# Exploring a minibinder's interface with a Parashewanella DUF3828 domain-containing protein

Target sequence: MRWISIFVVFLICACSPDKESTIFNPNNPEYAAYHFLKALYIDQSVTETQKFSGHDLKQLLKHYHIASAVQRHVLNLPLHDVQLEVQEIDIDFFRKMDGEVKIRMKMTGTRNDRPWFDTRLLAVNKENNKWLVTKIIFDQR

Starting binder, 64 residues: NEIAELMSQLDEEERQMFLMYLEKLEKKKANKGDSDDDDEVEEALQNFMDTFRSYLYYKKRRQQ

Structure prediction before any mutation:
């Protein structure tokens, strides 16, 4: 009887590919969006955030020293105790040949000591063979 | 092949959009004909395939 062995092998494979094939693979467009927000909300480092930013957005970010100011003025979403989730890849990339991909990010945390969540649509594009965040979109749905 | 497997996972609308994108890439390659432009088209195709796999991954996860 080999059902248990098949089940164990199946579980091992399922655990590994999800994390490494999505937000930890820099060839995936959602890598840029996830790590941009992680740098801003979890690491709280404007310098680290710039590493995941396209040229123009990076120039804007250079005007800020404090991550919370970027959260407030660029993302319009000051949060504490943040968790991040990739919700979806916007289907619009199929309709355009511009190479831009829009990543919908769910952001959960606290705002004014209350549970809060919101979403942001991050546009990413490749510059010098790297996916980088180029634009923040405040699409409510 | 990978393209065939990906096509089998698409609904009718997604498949039409995928085919339209491939057609646009083929037209771009035919108009250029240069080896530098061939590298650009190959890079665009790879980015498209990577994006499409991510799209399907999150779509499937939401349906579960």
């Amino acid at each position: 009887m080999r059902w248990i062995s098949i089940f164990v092998v199946f579980l091992i494979c399922a655990c590994s590919p999800d994390k490494e094939s999505t937000i930890f693979n820099p060839n995936n467009p959602e890598y840029a969006a996830y790590h941009f927000l992680k740098a801003l909300y979890i690491d709280q480092s404007v310098t680290e955030t710039q590493k995941f930013s396209g040229h123009d957005l990076k120039q804007l970010l250079k005007h800020y020293h404090i991550a919370s100011a970027v959260q407030r003025h660029v993302l319009n979403l000051p949060l504490h105790d943040v968790q991040l989730e990739v919700q979806e890849i916007d289907i619009d990339f199929f309709r355009k040949m511009d190479g831009e991909v829009k990543i919908r990010m769910k952001m959960t945390g606290t705002r004014n000591d209350r549970p809060w969540f919101d979403t942001r649509l991050l546009a990413v594009n490749k510059e010098n063979n790297k996916w980088l965040v180029t634009k923040i979109i405040f699409d409510q749905r | 092949n990978e393209i065939a497997e990906l096509m089998s996972q698409l609904d009718e609308e997604e498949r039409q959009m995928f085919l339209m994108y491939l057609e646009k890439l083929e037209k771009k390659k035919a108009n250029k004909g240069d080896s530098d432009d061939d590298d650009e088209v190959e890079e665009a195709l790879q980015n498209f395939m990577d994006t499409f796999r991510s799209y399907l991954y999150y779509k499937k996860r939401r349906q579960q």

The site combined hydrophobic target residues, including I89, I91, F93, F94 and M97, with charged ones such as E30, E88, R95 and K126. The binder met this surface with its second and third helices. All structures and effects on binding described here came from computation rather than experiment.

Each trial made one or more replacements in the baseline, the best binder design up to that point.

## Trial 1: E5S+E43Q

Binder E5, in the first helix, had no lasting contact with the target, while E43, in the third, grazed target N129. The pair was predicted to be harmless but brought no gain, so the baseline stayed. S5 was also out of contact, Q43 brushed target K126 and N129, and binder Y58 gained a hydrogen bond to target E30. Both replacements probably lay too far out to matter here.

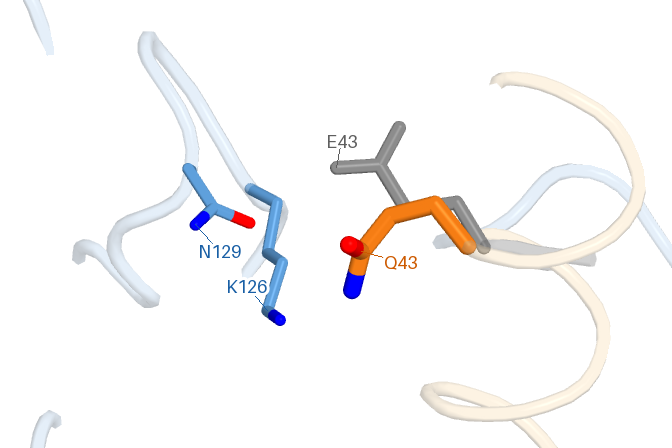
E43Q beside target K126 and N129, with the old side chain gray, the new one orange and target residues blue. These views use one predicted model apiece and draw its polar contacts as dashes; the text goes by what most predictions agree on, which may be fewer bonds.

## Trial 2: F52Y+Y55K

In the binder's third helix, F52 rested on target F94, and Y55 lay against target I89, I91, F93 and F94. Replacing both was predicted to be harmful, and the pair was dropped. The binder shifted, with both new residues touching target I91 and K55 hydrogen-bonding to the backbone of target I89. Neither reached the target's phenylalanines, and binder E13 lost its salt bridge to target R95. These losses may have outweighed the new bond.

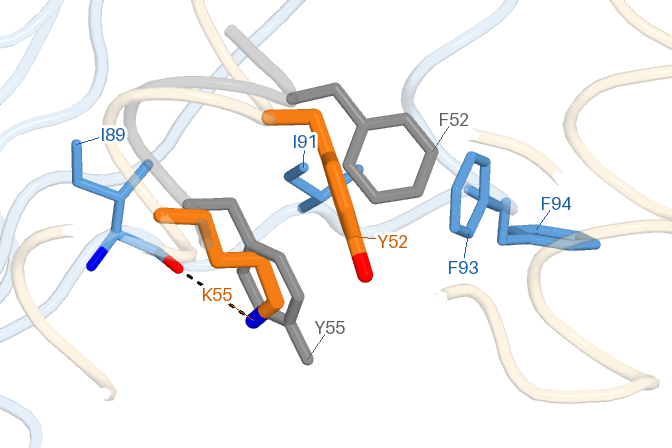
F52Y+Y55K with target I89, I91, F93 and F94.

## Trial 3: F52M+Y55K

The same two aromatic residues facing the target's hydrophobic patch now became methionine and lysine. This combination was predicted to be neutral and was not kept. The binder again shifted: M52 met target I91, while K55 lay against target I89 and bonded to its backbone. Only position 52 differed from the previous trial, suggesting that flexible, nonpolar methionine suited this arrangement better than tyrosine.

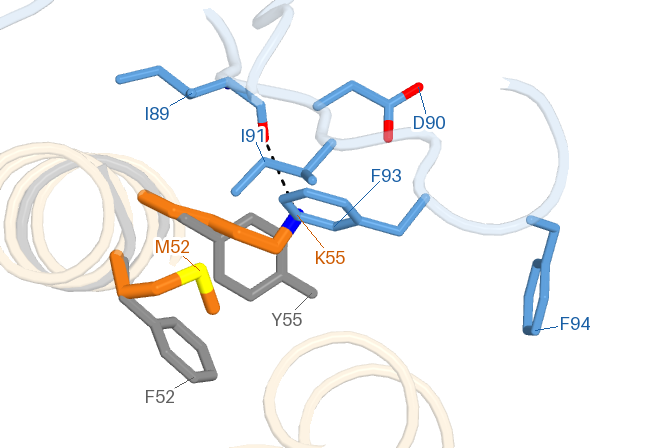
F52M+Y55K with target I89, D90, I91, F93 and F94.

## Trial 4: F48Y

Binder F48, in the third helix, leaned on target F93 and F94. Adding a hydroxyl to its ring was predicted to make little difference, and the baseline was unchanged. Y48 kept both partners, as might be expected of a preserved ring, although binder M17 lost touch with target R95.

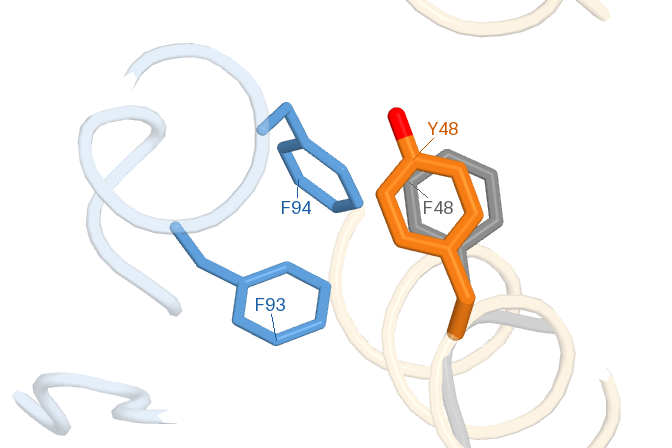
F48Y beside target F93 and F94.

## Trial 5: I3E

I3, in the binder's first helix, had no regular partner on the target. Glutamate there was predicted to be harmless, without earning a place in the baseline. Binder M17 again lost target R95, but E3 itself remained clear of the target, which probably explains why a charge was tolerated.

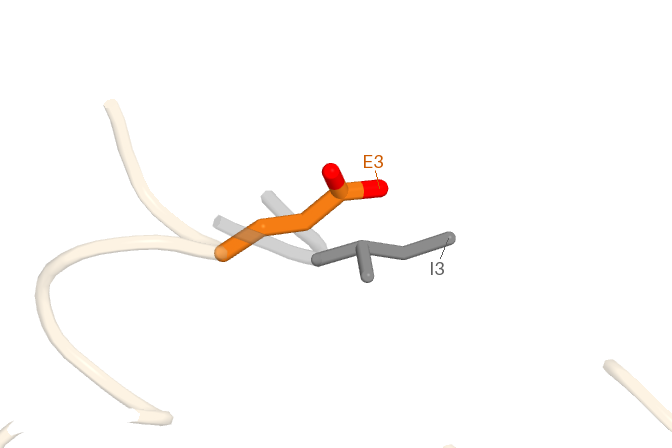
I3E, with no target residue close enough to be drawn.

## Trial 6: Y55G

This replacement removed the binder side chain that spanned target I89, I91, F93 and F94. It was predicted to be very harmful and was discarded. The variant could not be placed reliably on the target. Glycine offers no side chain to cover hydrophobic surface and tends to destabilize helices, and either effect could have contributed.

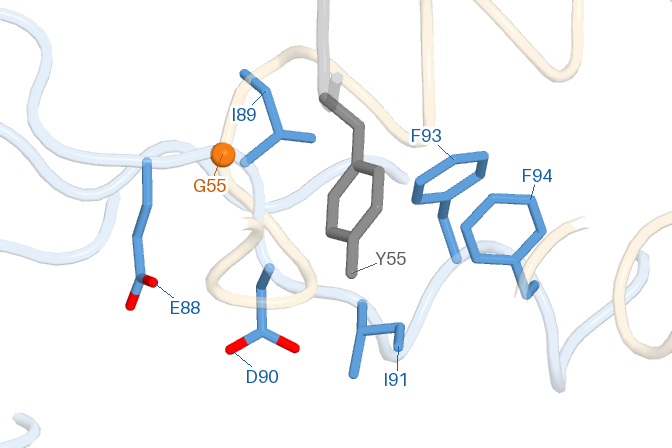
Y55G laid onto the baseline's pose, near target I89, I91, F93 and F94.

## Trial 7: E43Q+F52M

Binder E43 lightly touched target N129, and F52 contacted target F94. Together, the replacements were predicted to be helpful, and the variant became the baseline. Q43 only skimmed target K126 and N129, whereas M52 reached both target F93 and F94. A flexible chain fitting against two rings is a plausible explanation, especially as E43Q had shown no benefit alongside E5S. Neither replacement was tested alone, however, so the credit belongs to the pair.

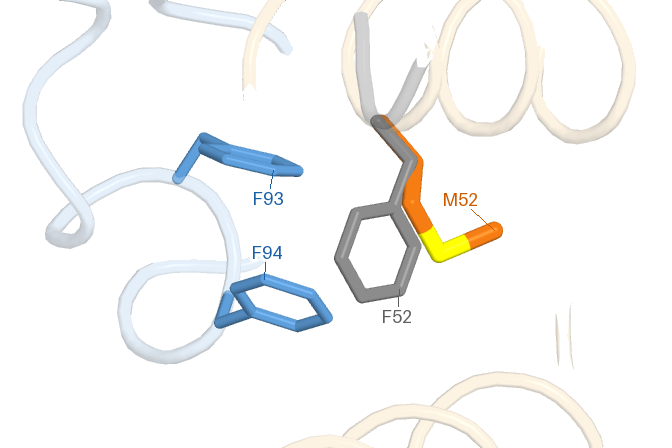
F52M beside target F93 and F94.

## Trial 8: F48Y

Binder F48 still lay against target F93 and F94, now with M52 one helical turn away. This time tyrosine was predicted to be helpful, and it joined the baseline. Y48 touched the same two residues, so the contacts do not explain the gain. The replacements at 43 and 52 may have altered its surroundings, which illustrates why a neutral replacement can be worth retesting after nearby changes.

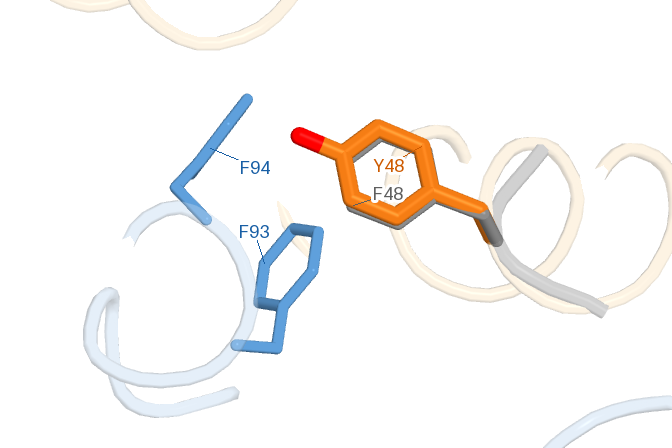
F48Y with target F93 and F94.

## Trial 9: T51I

T51, in the binder's third helix, sat among target P29, F93 and V101. Isoleucine was predicted to be harmful and was not adopted. I51 exchanged target P29 for W131, and neighboring binder M52 lost target F93. The extra bulk may have disturbed an already close fit, despite the hydrophobic surroundings.

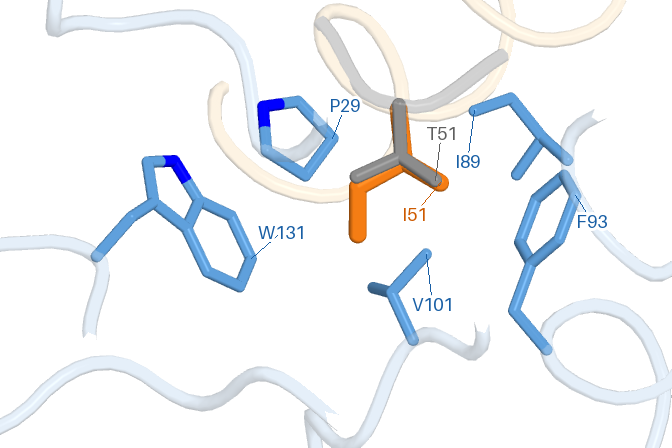
T51I among target P29, I89, F93, V101 and W131.

## Trial 10: T51Y

Here an aromatic ring replaced the small binder threonine next to target P29, F93 and V101. The change was predicted to be severely harmful, so threonine stayed. No dependable bound arrangement emerged, leaving the new contacts unknown, but the result was consistent with limited room at this position.

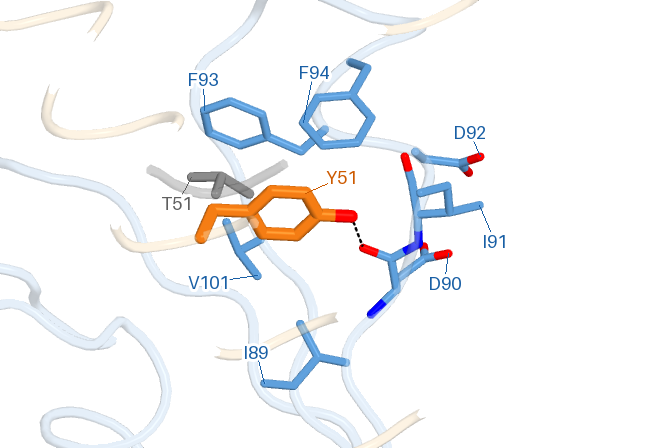
T51Y with target residues including I89, I91, F93, F94 and V101.

## Trial 11: T51V+S54E

Binder T51 faced target P29, F93 and V101, while S54 hydrogen-bonded to target E30 and touched I89. Predicted to be strongly harmful, this pair was rejected. The binder's position on the target became uncertain. Glutamate may have been repelled by target E30, while valine preserved threonine's size but removed its hydroxyl. Their effects could not be separated.

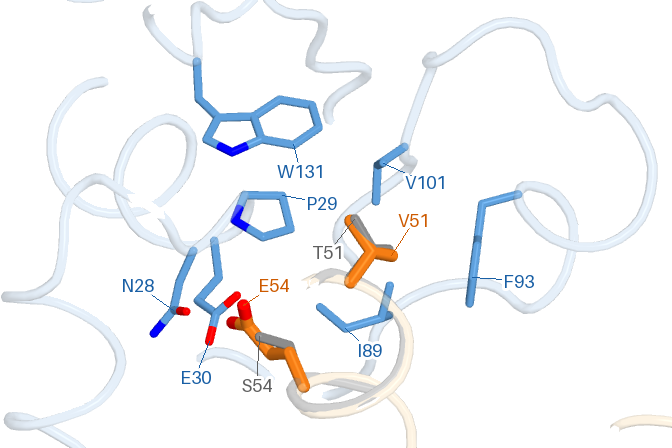
T51V+S54E laid onto the baseline's pose, near target P29, E30, I89, F93 and V101.

## Trial 12: E14D+Y58L

In the baseline, E14 of the second helix touched target F94. Binder Y58 hydrogen-bonded to target T22 and lay along E30, V86, E88 and I89. The two shorter side chains were predicted to be harmful together and were not retained. D14 still met target F94, but L58 lost target T22 and E30, and binder E13 lost its salt bridge to target R95. Losing tyrosine's reach and hydroxyl is a likely cause, though D14 may have contributed.

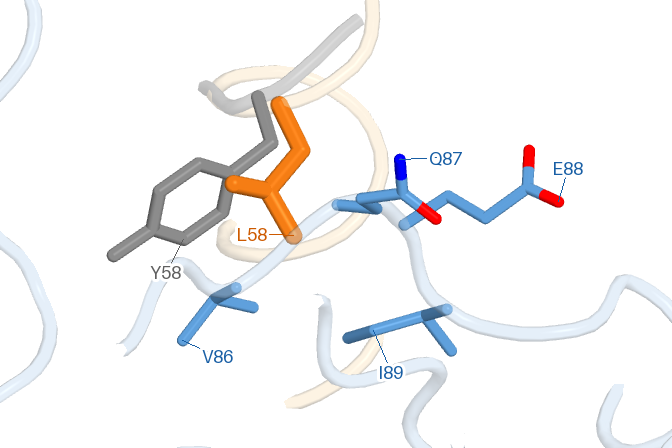
Y58L near target V86, Q87, E88 and I89, with the old binder laid onto the new pose.

## Trial 13: E14K+D50K

Binder E14 rested against target F94, and D50 just reached target N27. Reversing both charges was predicted to be highly harmful, and the baseline stood. K14 met target I91, and K50 lay against target N27 and N28. Binder M52 left target F93 and F94 for I91, while binder N47 lost target W131. The lysines apparently disrupted packing beyond their own positions, though either could have been responsible.

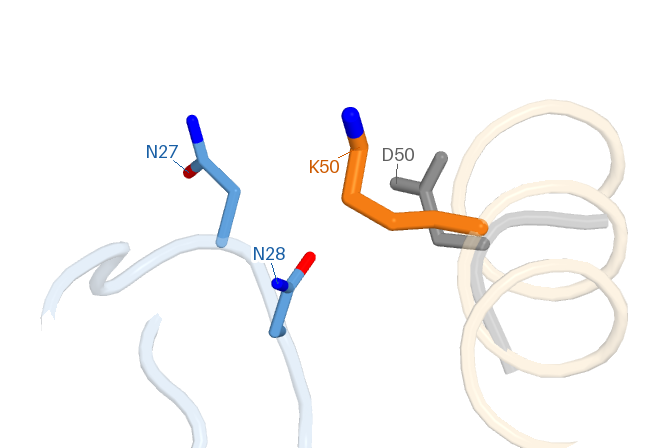
D50K beside target N27 and N28.

## Trial 14: R62E

Near the binder's C-terminus, R62 formed a salt bridge with target E88 and a hydrogen bond to the backbone of target Q87. This charge reversal was predicted to be harmless, but it was not carried forward. E62 had no persistent target contact. New hydrogen bonds, from binder Y58 to target E30 and from binder R61 to the backbone of target V86, may have compensated.

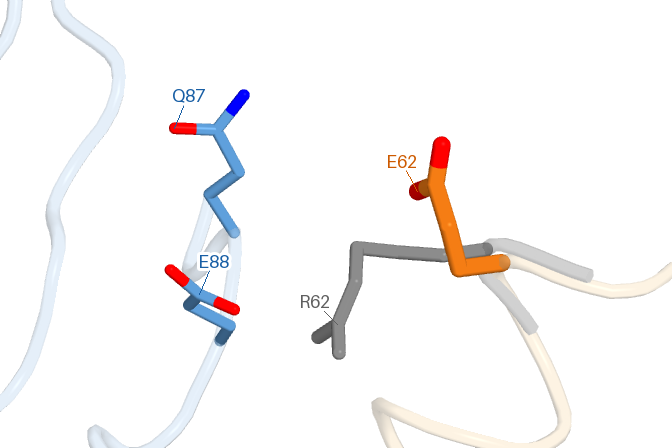
R62E near target Q87 and E88.

## Trial 15: R62I

Isoleucine replaced the same binder arginine that engaged target Q87 and E88. The predicted effect was neutral, leaving the baseline as it was. I62 merely grazed target Q87, and no compensating bonds appeared. The arginine's interactions therefore probably added little, as is common for salt bridges exposed to water.

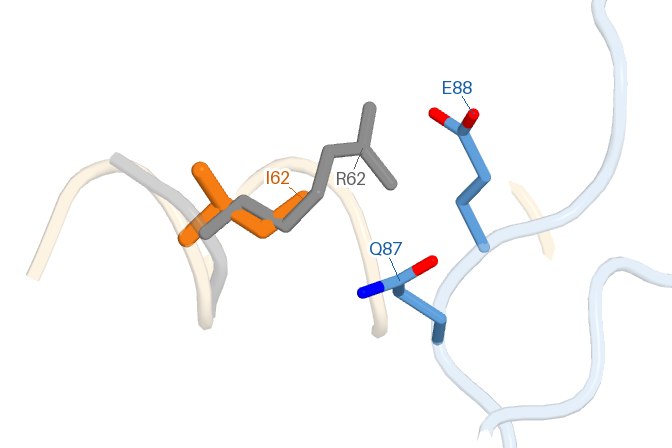
R62I near target Q87 and E88.

## Trial 16: K24Y+T51I

K24, in the binder's second helix, touched target M97, and binder T51 contacted target P29, F93 and V101. The combination was predicted to be harmful and was set aside. Y24 kept its partner, and I51 added target W131 to threonine's three. However, binder N47 lost target W131, and binder R62 lost its bond to target Q87. Since T51I had also been unfavorable alone, crowding at position 51 is the simplest interpretation.

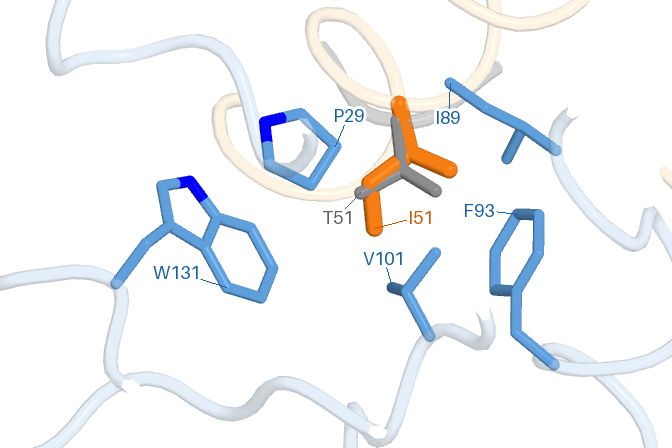
T51I with target P29, I89, F93, V101 and W131.

## The final design: E43Q+F48Y+F52M

The best design came from trial 8, and its three replacements together were predicted to be very helpful relative to the start.

Final sequence: NEIAELMSQLDEEERQMFLMYLEKLEKKKANKGDSDDDDEVEQALQNYMDTMRSYLYYKKRRQQ

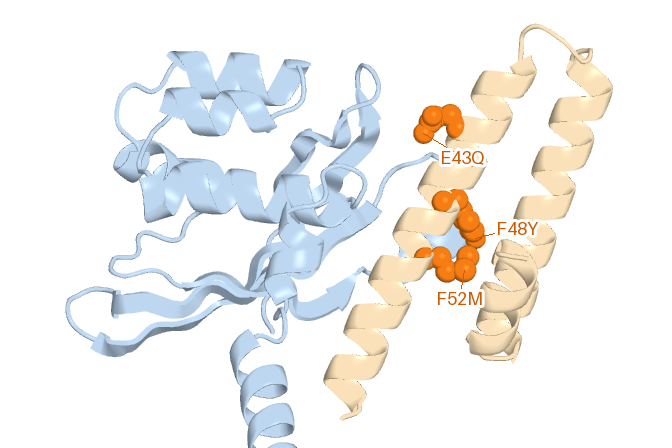
The final complex, with the target pale blue, the binder pale orange and the side chains from E43Q+F48Y+F52M as orange spheres.

## What this target wants from a binder

The predictions favored a third helix that covered target F93 and F94 with aromatic and flexible nonpolar side chains: binder Y48, M52 and Y55, the last also reaching target I89 and I91. Tyrosine at 48 was an advantage only once binder Q43 and M52 were present. The favored design also kept small hydroxyl-bearing residues at 51 and 54, and a tyrosine at 58 that reached target T22 and E30. Its second helix added a salt bridge from E13 to target R95 and packing around target F94 and M97.

Binder positions 3, 5 and 62 tolerated the replacements tried. The predictions argued against bulk at 51 and glycine at 55. On the less direct evidence of paired replacements, they also discouraged an acid at 54 facing target E30, a shorter side chain at 58, lysines at 14 and 50, and tyrosine at 52 combined with lysine at 55.